Researcher: The target is a helix-turn-helix domain protein from Phycisphaerae, with this sequence: MQSETRLPESLSNSSDLRVWPARPAAFGELLTPIEAAQYLRLDEIDAHTPASAVRTLNYWRDKRQLKATKFARRVWYRRAELDRFMELKTEQ

The starting binder is a nanobody, numbered sequentially along its chain: EVQLVESGGGLVQAGGSLRLSCAASGSVSNFAAAGWYRQAPGKQRVVVASIVDSDFRDYSNSVKGRFTISRDNAKNTVYLQMNSLKPEDTAVYYCWLFILGRGIYWGQGTQVTVSS

Here is the predicted structure of the unmutated complex.
Amino acid sequence: MQSETRLPESLSNSSDLRVWPARPAAFGELLTPIEAAQYLRLDEIDAHTPASAVRTLNYWRDKRQLKATKFARRVWYRRAELDRFMELKTEQ
Amino acid sequence: EVQLVESGGGLVQAGGSLRLSCAASGSVSNFAAAGWYRQAPGKQRVVVASIVDSDFRDYSNSVKGRFTISRDNAKNTVYLQMNSLKPEDTAVYYCWLFILGRGIYWGQGTQVTVSS
Repeated sequence: MQSETRLPESLSNSSDLRVWPARPAAFGELLTPIEAAQYLRLDEIDAHTPASAVRTLNYWRDKRQLKATKFARRVWYRRAELDRFMELKTEQ
Repeated sequence: EVQLVESGGGLVQAGGSLRLSCAASGSVSNFAAAGWYRQAPGKQRVVVASIVDSDFRDYSNSVKGRFTISRDNAKNTVYLQMNSLKPEDTAVYYCWLFILGRGIYWGQGTQVTVSS
């Protein structure tokens, strides 16, 4: 079951995003947290909104399993780091 | 391919407990996340609980404090312990597993019926 566009989901515990943006046709080398979540396919989990997926990324960062790049007071993810993370997780 | 087998559903009196299991078989690697949805008759499927890795859990407000999600990595199994069951918990419960790099897999569902 799917629709062309999922209805916006309101999350009282989220201040940023409630609806997934369109998945990019191609990902760049430096990704925002939302793009990183989509790159990892976290948007396929119906239980995840963009806000909850970002919390999952933060959880992996807090456990030092996923590295982020910080500059200009923002958090970014390198595509190569996401690839490395996926490889390590599937091997374990 | 990965196949999910749900079990543990059934009929239970209000106030009672059930434990659902969702076992993964086939070419399974360590799953990064898992969870449960439920769908009551005539209603849309809704989120119940999820777990990331071994210890990052999230629950819908309607089940917090009553339901607990857990996993057993050695058995590639995820569990939903349901306590203090209410008639409104009556639904088909679906599990899902998420494997980084491979995506999400769904089970076929198990019926839970809570009688008053």

What does the site look like?

Modeller: All structures and binding effects here are computed from modelled interfaces, and none is measured. The binder's CDR2 lies against a target helix, where V52 touches T56, Y59 and W60. Binder D53 hydrogen-bonds to W60 and forms salt bridges with K63 and K89, while binder D58 pairs with R55.

In CDR3, F98 rests on target R41, L42 and I45, and L100 on target L40, F85 and K89. The binder's framework meets the target loop at D46 and A47. Each candidate is built on and compared with the reference, the best design so far.

Researcher: Take G101->R, in CDR3. Is predicted binding increased, decreased or unchanged?

Modeller: Decreased. Binder G101 only grazes target M86, and with arginine there is no reliable pose. The loop may struggle to accommodate a long side chain in this design, but no contacts are available to confirm that. The start remains the reference.

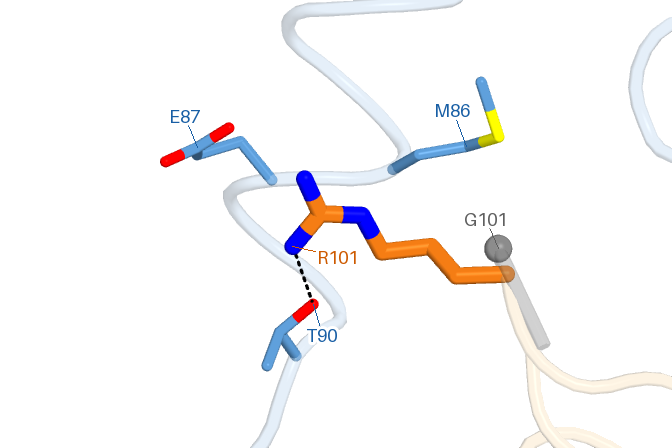
G101->R near target M86, E87 and T90, with the old side chain gray, the new one orange and target residues blue. Here and below, any dashes link polar atoms that lie close in one sampled model; the discussion ignores those that don't recur across predictions.

Researcher: How does V52->G change affinity for the target?

Modeller: It probably lowers it. Valine sits against target T56, Y59 and W60, whereas the glycine variant has no dependable placement. Removing the side chain likely leaves a gap beside two aromatic rings and makes CDR2 more flexible. The valine stays.

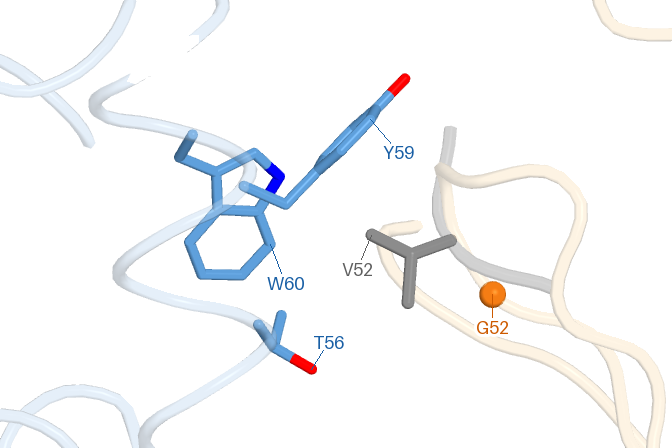
V52->G with target T56, Y59 and W60.

Researcher: Does G101->I do anything to binding at all?

Modeller: Yes, it is predicted to weaken it. Glycine's light touch on target M86 gives way to an uncertain pose. A hydrophobic side chain might seem a natural neighbour for methionine, but branched isoleucine also restricts the backbone, which may not suit this loop. The reference is unchanged.

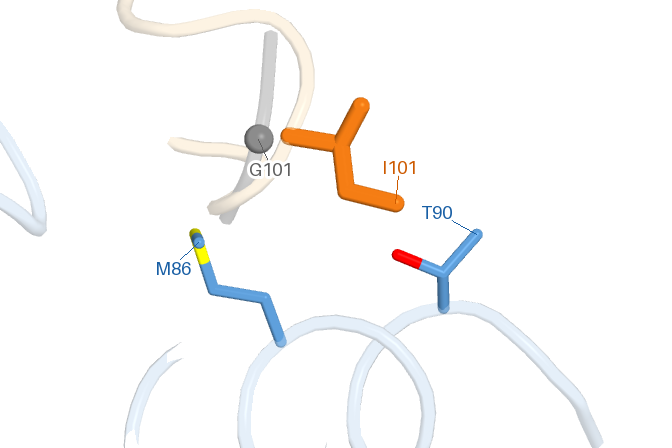
G101->I beside target M86 and T90.

Researcher: Is binding gained or reduced with L100->D?

Modeller: Reduced, in the prediction. Leucine nestles against target L40, F85 and K89, and with aspartate the binder finds no convincing position. Although a lysine is close, this patch is largely nonpolar, so burying a carboxylate probably costs more than a charge pair could repay. The mutation is dropped.

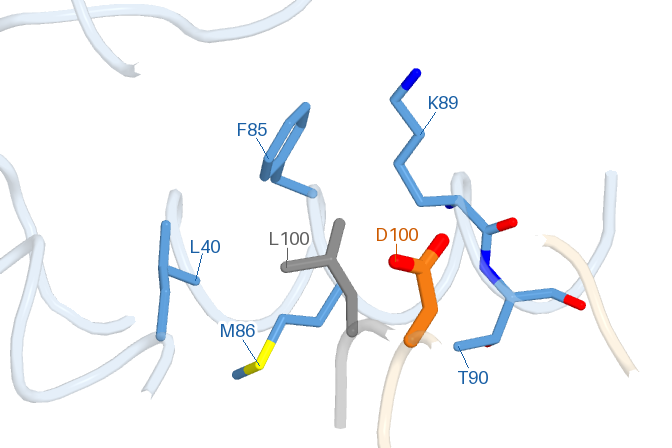
L100->D laid onto the earlier design's pose, with target L40, F85, M86, K89 and T90.

Researcher: Is the A33->M variant a weaker or stronger partner for the target?

Modeller: Stronger, the models suggest. Alanine at this CDR1 position makes no lasting contact, while methionine reaches target I45 and H48. Its flexible, nonpolar chain seems to fill unused space, adding to the cover that binder W96 and F98 already give I45. This becomes the reference.

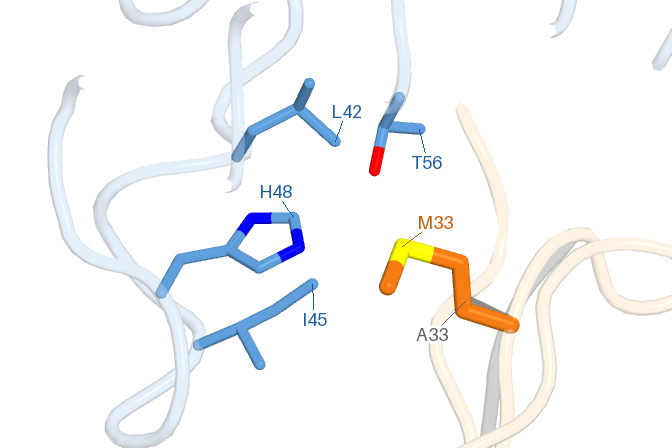
A33->M with target L42, I45, H48 and T56.

Researcher: With M33 in place, does G101->R weaken or strengthen the association?

Modeller: It is predicted to strengthen it. Glycine only brushes target R41 and M86, whereas R101 lies against M86 and hydrogen-bonds to R41 through its own backbone. The same mutation fared worse alongside A33, so M33 may steady the binder enough for arginine to settle in. A mutation's value can depend on its background. R101 is carried forward.

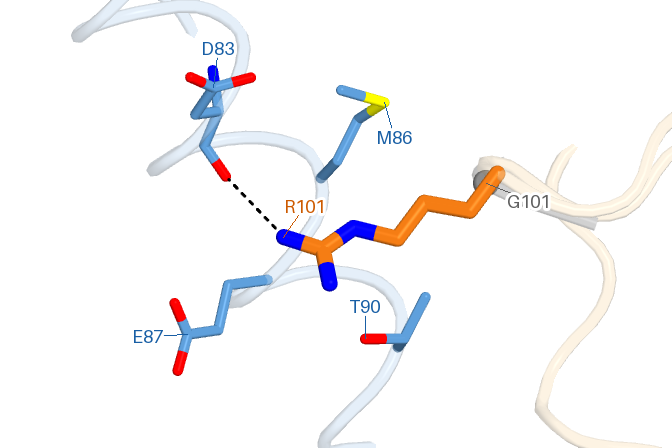
G101->R with target D83, M86, E87 and T90.

Researcher: Would you class predicted binding with V52->I as increased, decreased or unchanged?

Modeller: Decreased. Isoleucine keeps target Y59 and W60 but loses T56, and the salt bridge from binder D58 to target R55 disappears. Binder L100 newly touches W60, and R101 gains contact with target Y39, including a hydrogen bond to its backbone, yet these do not compensate. The extra carbon may nudge the binder out of position. Since glycine also fares worse, valine looks well sized, and it stays.

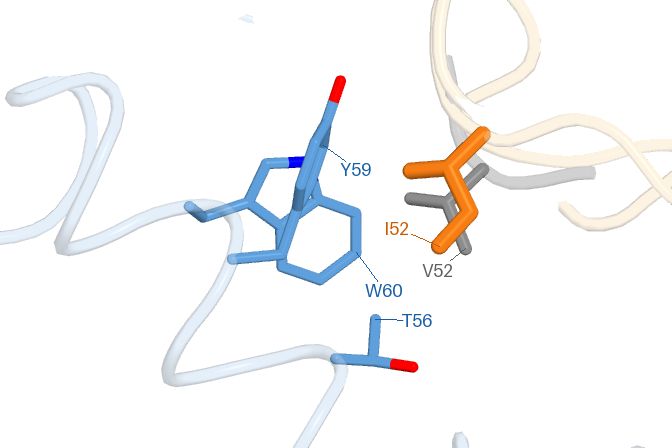
V52->I against target T56, Y59 and W60.

Researcher: How do A34->S, F56->Y and R57->A together change affinity?

Modeller: They probably lower it. Binder positions 34 and 57 have no persistent target contact before or after, and tyrosine at 56 leans on target Y59 as phenylalanine does. Elsewhere, binder D53 loses its contact with Y59, and D58 its salt bridge to R55. That suggests a shift in CDR2, but no single mutation can be blamed. The set is left behind.

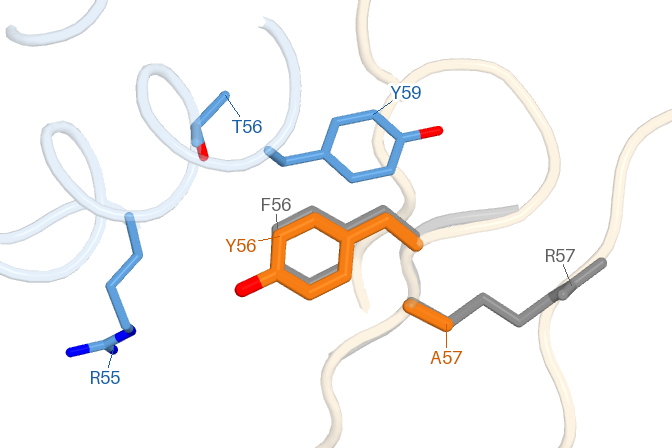
F56->Y and R57->A with target R55, T56 and Y59.

Researcher: Does L100->F have any effect on binding?

Modeller: Yes, it is expected to strengthen it. Phenylalanine retains the leucine's contacts with target L40, F85, M86 and K89, and also reaches W60. The larger ring appears to fill this hydrophobic pocket more completely, which fits with the poor result for small, charged aspartate. F100 joins the reference.

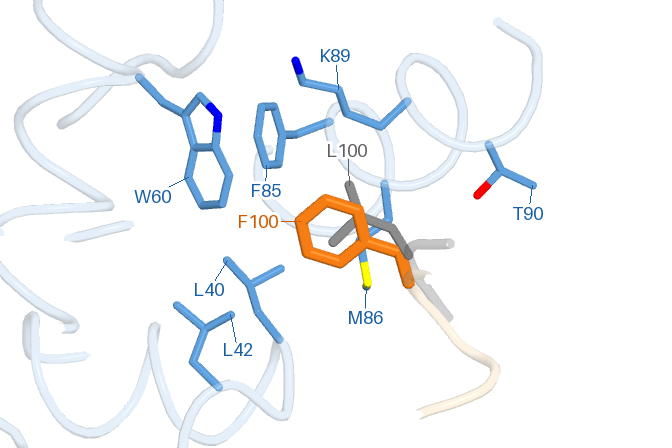
L100->F among target L40, L42, W60, F85, M86, K89 and T90.

Researcher: Is binding gained or reduced with V52->Q, F98->W and R102->D combined?

Modeller: Greatly reduced, according to the prediction. In the reference, V52 meets target T56, Y59 and W60, F98 covers R41, L42 and I45, and R102 skims R41. The variant has no trustworthy pose. It puts a polar group in a snug spot, enlarges a well-seated ring and reverses a charge, and any of these could be responsible. None is kept.

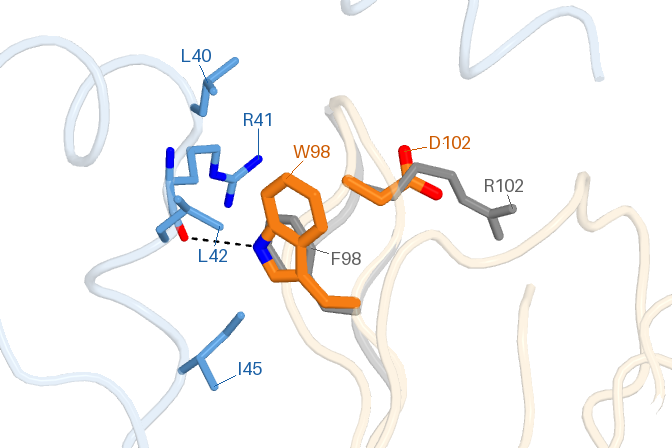
F98->W and R102->D with target L40, R41, L42 and I45.

Researcher: Is the F98->V variant a weaker or stronger partner?

Modeller: Much weaker, as modelled. Valine still touches target I45 but falls short of R41 and L42. Binder R101 loses its backbone hydrogen bond to R41 and gains a salt bridge with target E87, while M33 trades H48 for T56. The phenyl ring seems to hold CDR3 against this stretch of the target, and the new contacts are a poor substitute. F98 stays.

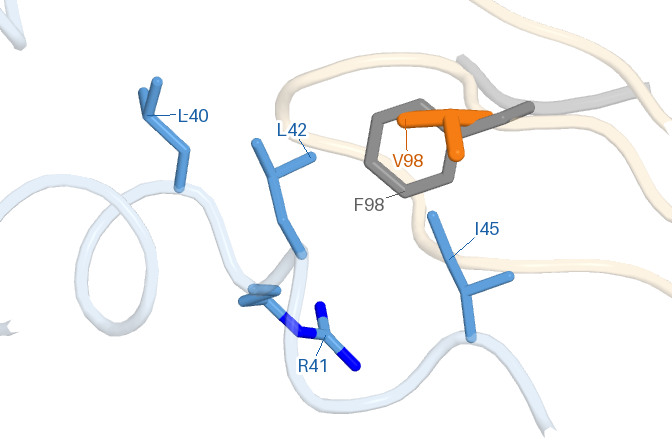
F98->V with target L40, R41, L42 and I45.

Researcher: Do S54->D, F56->Y and I104->V together weaken or strengthen the association?

Modeller: They strengthen it, by prediction. Binder position 54 has no stable contact either way, and 56 stays on target Y59. V104 touches target E44 as well as I45, where the reference's isoleucine touches only I45. D54 might complement the lysines near CDR2 at long range, but the contacts explain little. F56->Y also belongs to the earlier set that fared worse, and no mutation here is isolated. All three enter the reference.

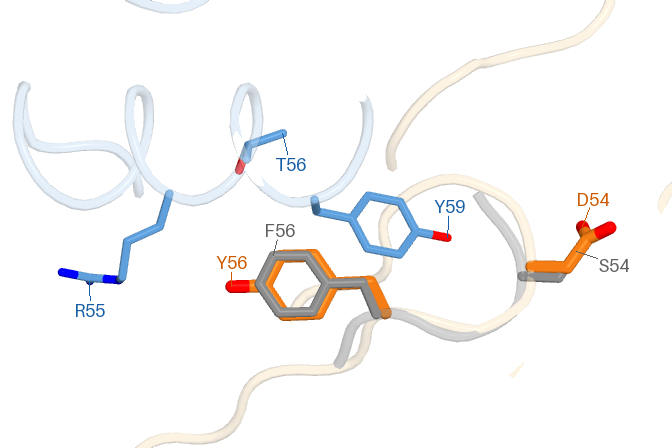
F56->Y and S54->D with target R55, T56 and Y59.

Researcher: With D53->Y, is predicted binding increased, decreased or unchanged?

Modeller: Sharply decreased. Aspartate touches target Y59, hydrogen-bonds to W60 and pairs with K89, whereas tyrosine merely rests against K89. Binder V52 also loses Y59, and a new salt bridge from R101 to target D83 does not make up the deficit. This spot appears to need a compact, negatively charged hydrogen-bond acceptor, so D53 is retained.

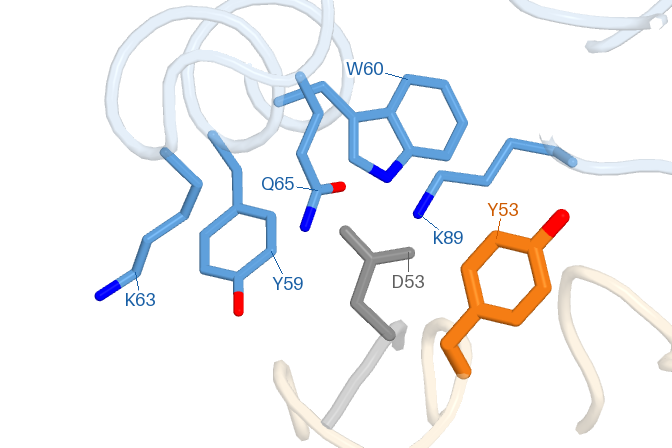
D53->Y with target Y59, W60, K63, Q65 and K89.

Researcher: How does R57->P change affinity?

Modeller: It probably raises it. Neither residue makes sustained contact with the target, so the contacts offer no explanation. Proline might stiffen CDR2 in a useful shape, or losing a positive charge might help near target R55, but both ideas are conjecture. P57 is carried forward.

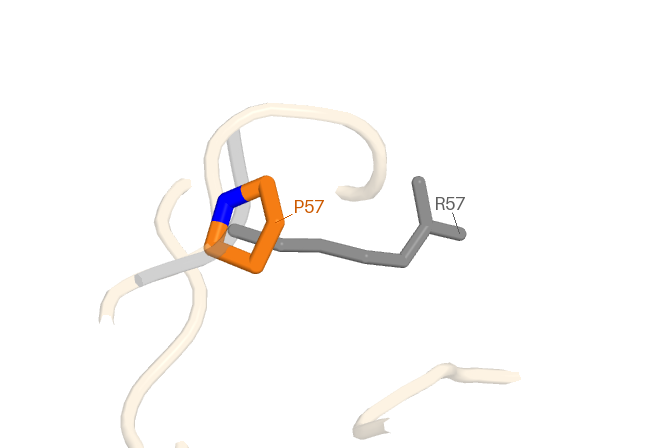
R57->P, with no target residue close enough to be drawn.

Researcher: Does F31->Y do anything to binding?

Modeller: Not really, it is predicted to be about neutral. Neither ring at this CDR1 position engages the target consistently, so the added hydroxyl has no evident partner there. Binder Y37 loses a hydrogen bond to the backbone of target A47, with little apparent cost. The reference keeps F31.

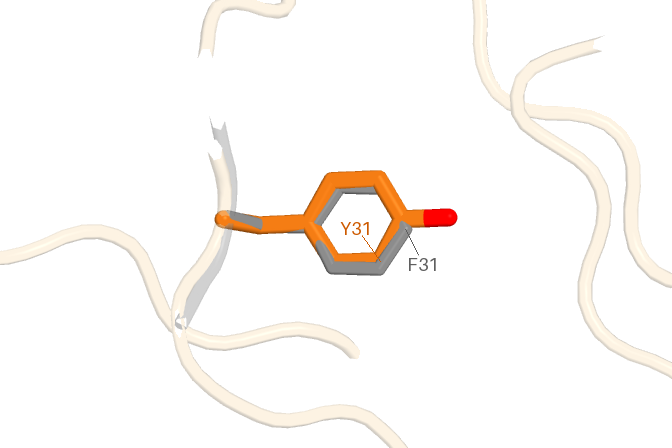
F31->Y, with no target residue near enough to be shown.

Researcher: Is binding gained or reduced with Y56->W?

Modeller: Neither; predicted binding is about the same. Tyrosine touches target Y59, and tryptophan spreads onto R55 and T56 as well. The broader contact may be too shallow to repay the cost of holding a larger ring in place. Y56 stays.

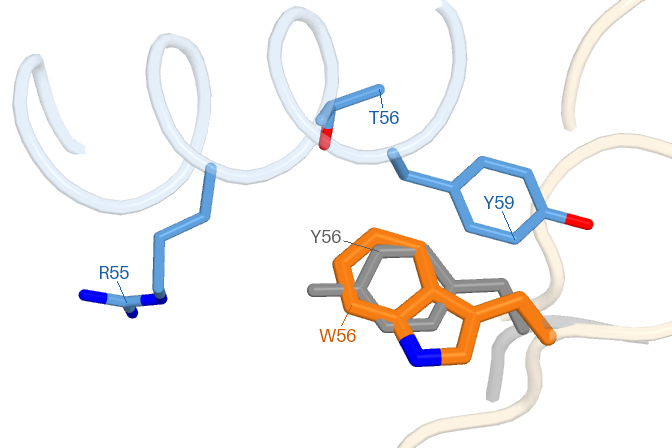
Y56->W with target R55, T56 and Y59.

Researcher: Which design is best overall?

Modeller: The one carrying A33->M, S54->D, F56->Y, R57->P, L100->F, G101->R and I104->V. It has a confidently modelled interface and is predicted to bind far better than the start.

Its sequence is: EVQLVESGGGLVQAGGSLRLSCAASGSVSNFAMAGWYRQAPGKQRVVVASIVDDDYPDYSNSVKGRFTISRDNAKNTVYLQMNSLKPEDTAVYYCWLFIFRRGVYWGQGTQVTVSS

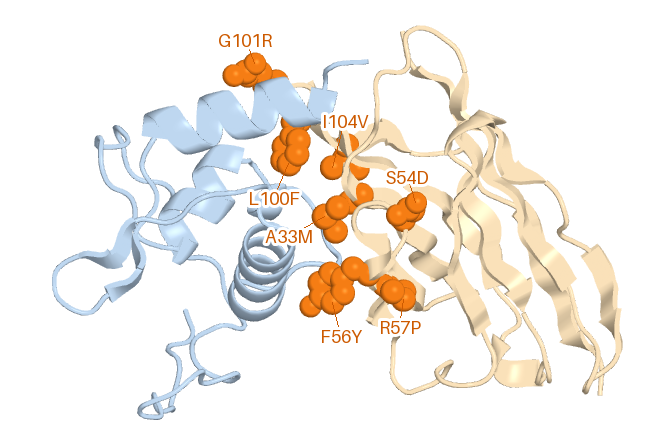
The whole final complex, with the target pale blue, the binder pale orange and side chains that differ from the start as orange spheres.

Researcher: So what does this target want from a binder?

Modeller: The predictions favor hydrophobic side chains of matching size, supported by well-placed polar contacts. In CDR3, that means F98 against target R41, L42 and I45, and F100 in the pocket of L40, W60, F85, M86 and K89. Binder M33 covers target I45 and H48, and R101 helps beside M86 once M33 is present.

In CDR2, they favor compact V52 against target T56, Y59 and W60, with acidic D53 meeting W60, K63 and K89. Binder D55 also engages Y59 and K63, tyrosine and tryptophan serve about equally at 56, and proline helps at 57 for unclear reasons. Framework Y37 and R45 hold target D46 through a backbone hydrogen bond and a salt bridge.

The predictions argue against shrinking binder F98, putting an acid at 100, replacing D53 with a bulky ring, or making V52 smaller or larger. They also caution against valuing a new contact without asking which existing ones it displaces.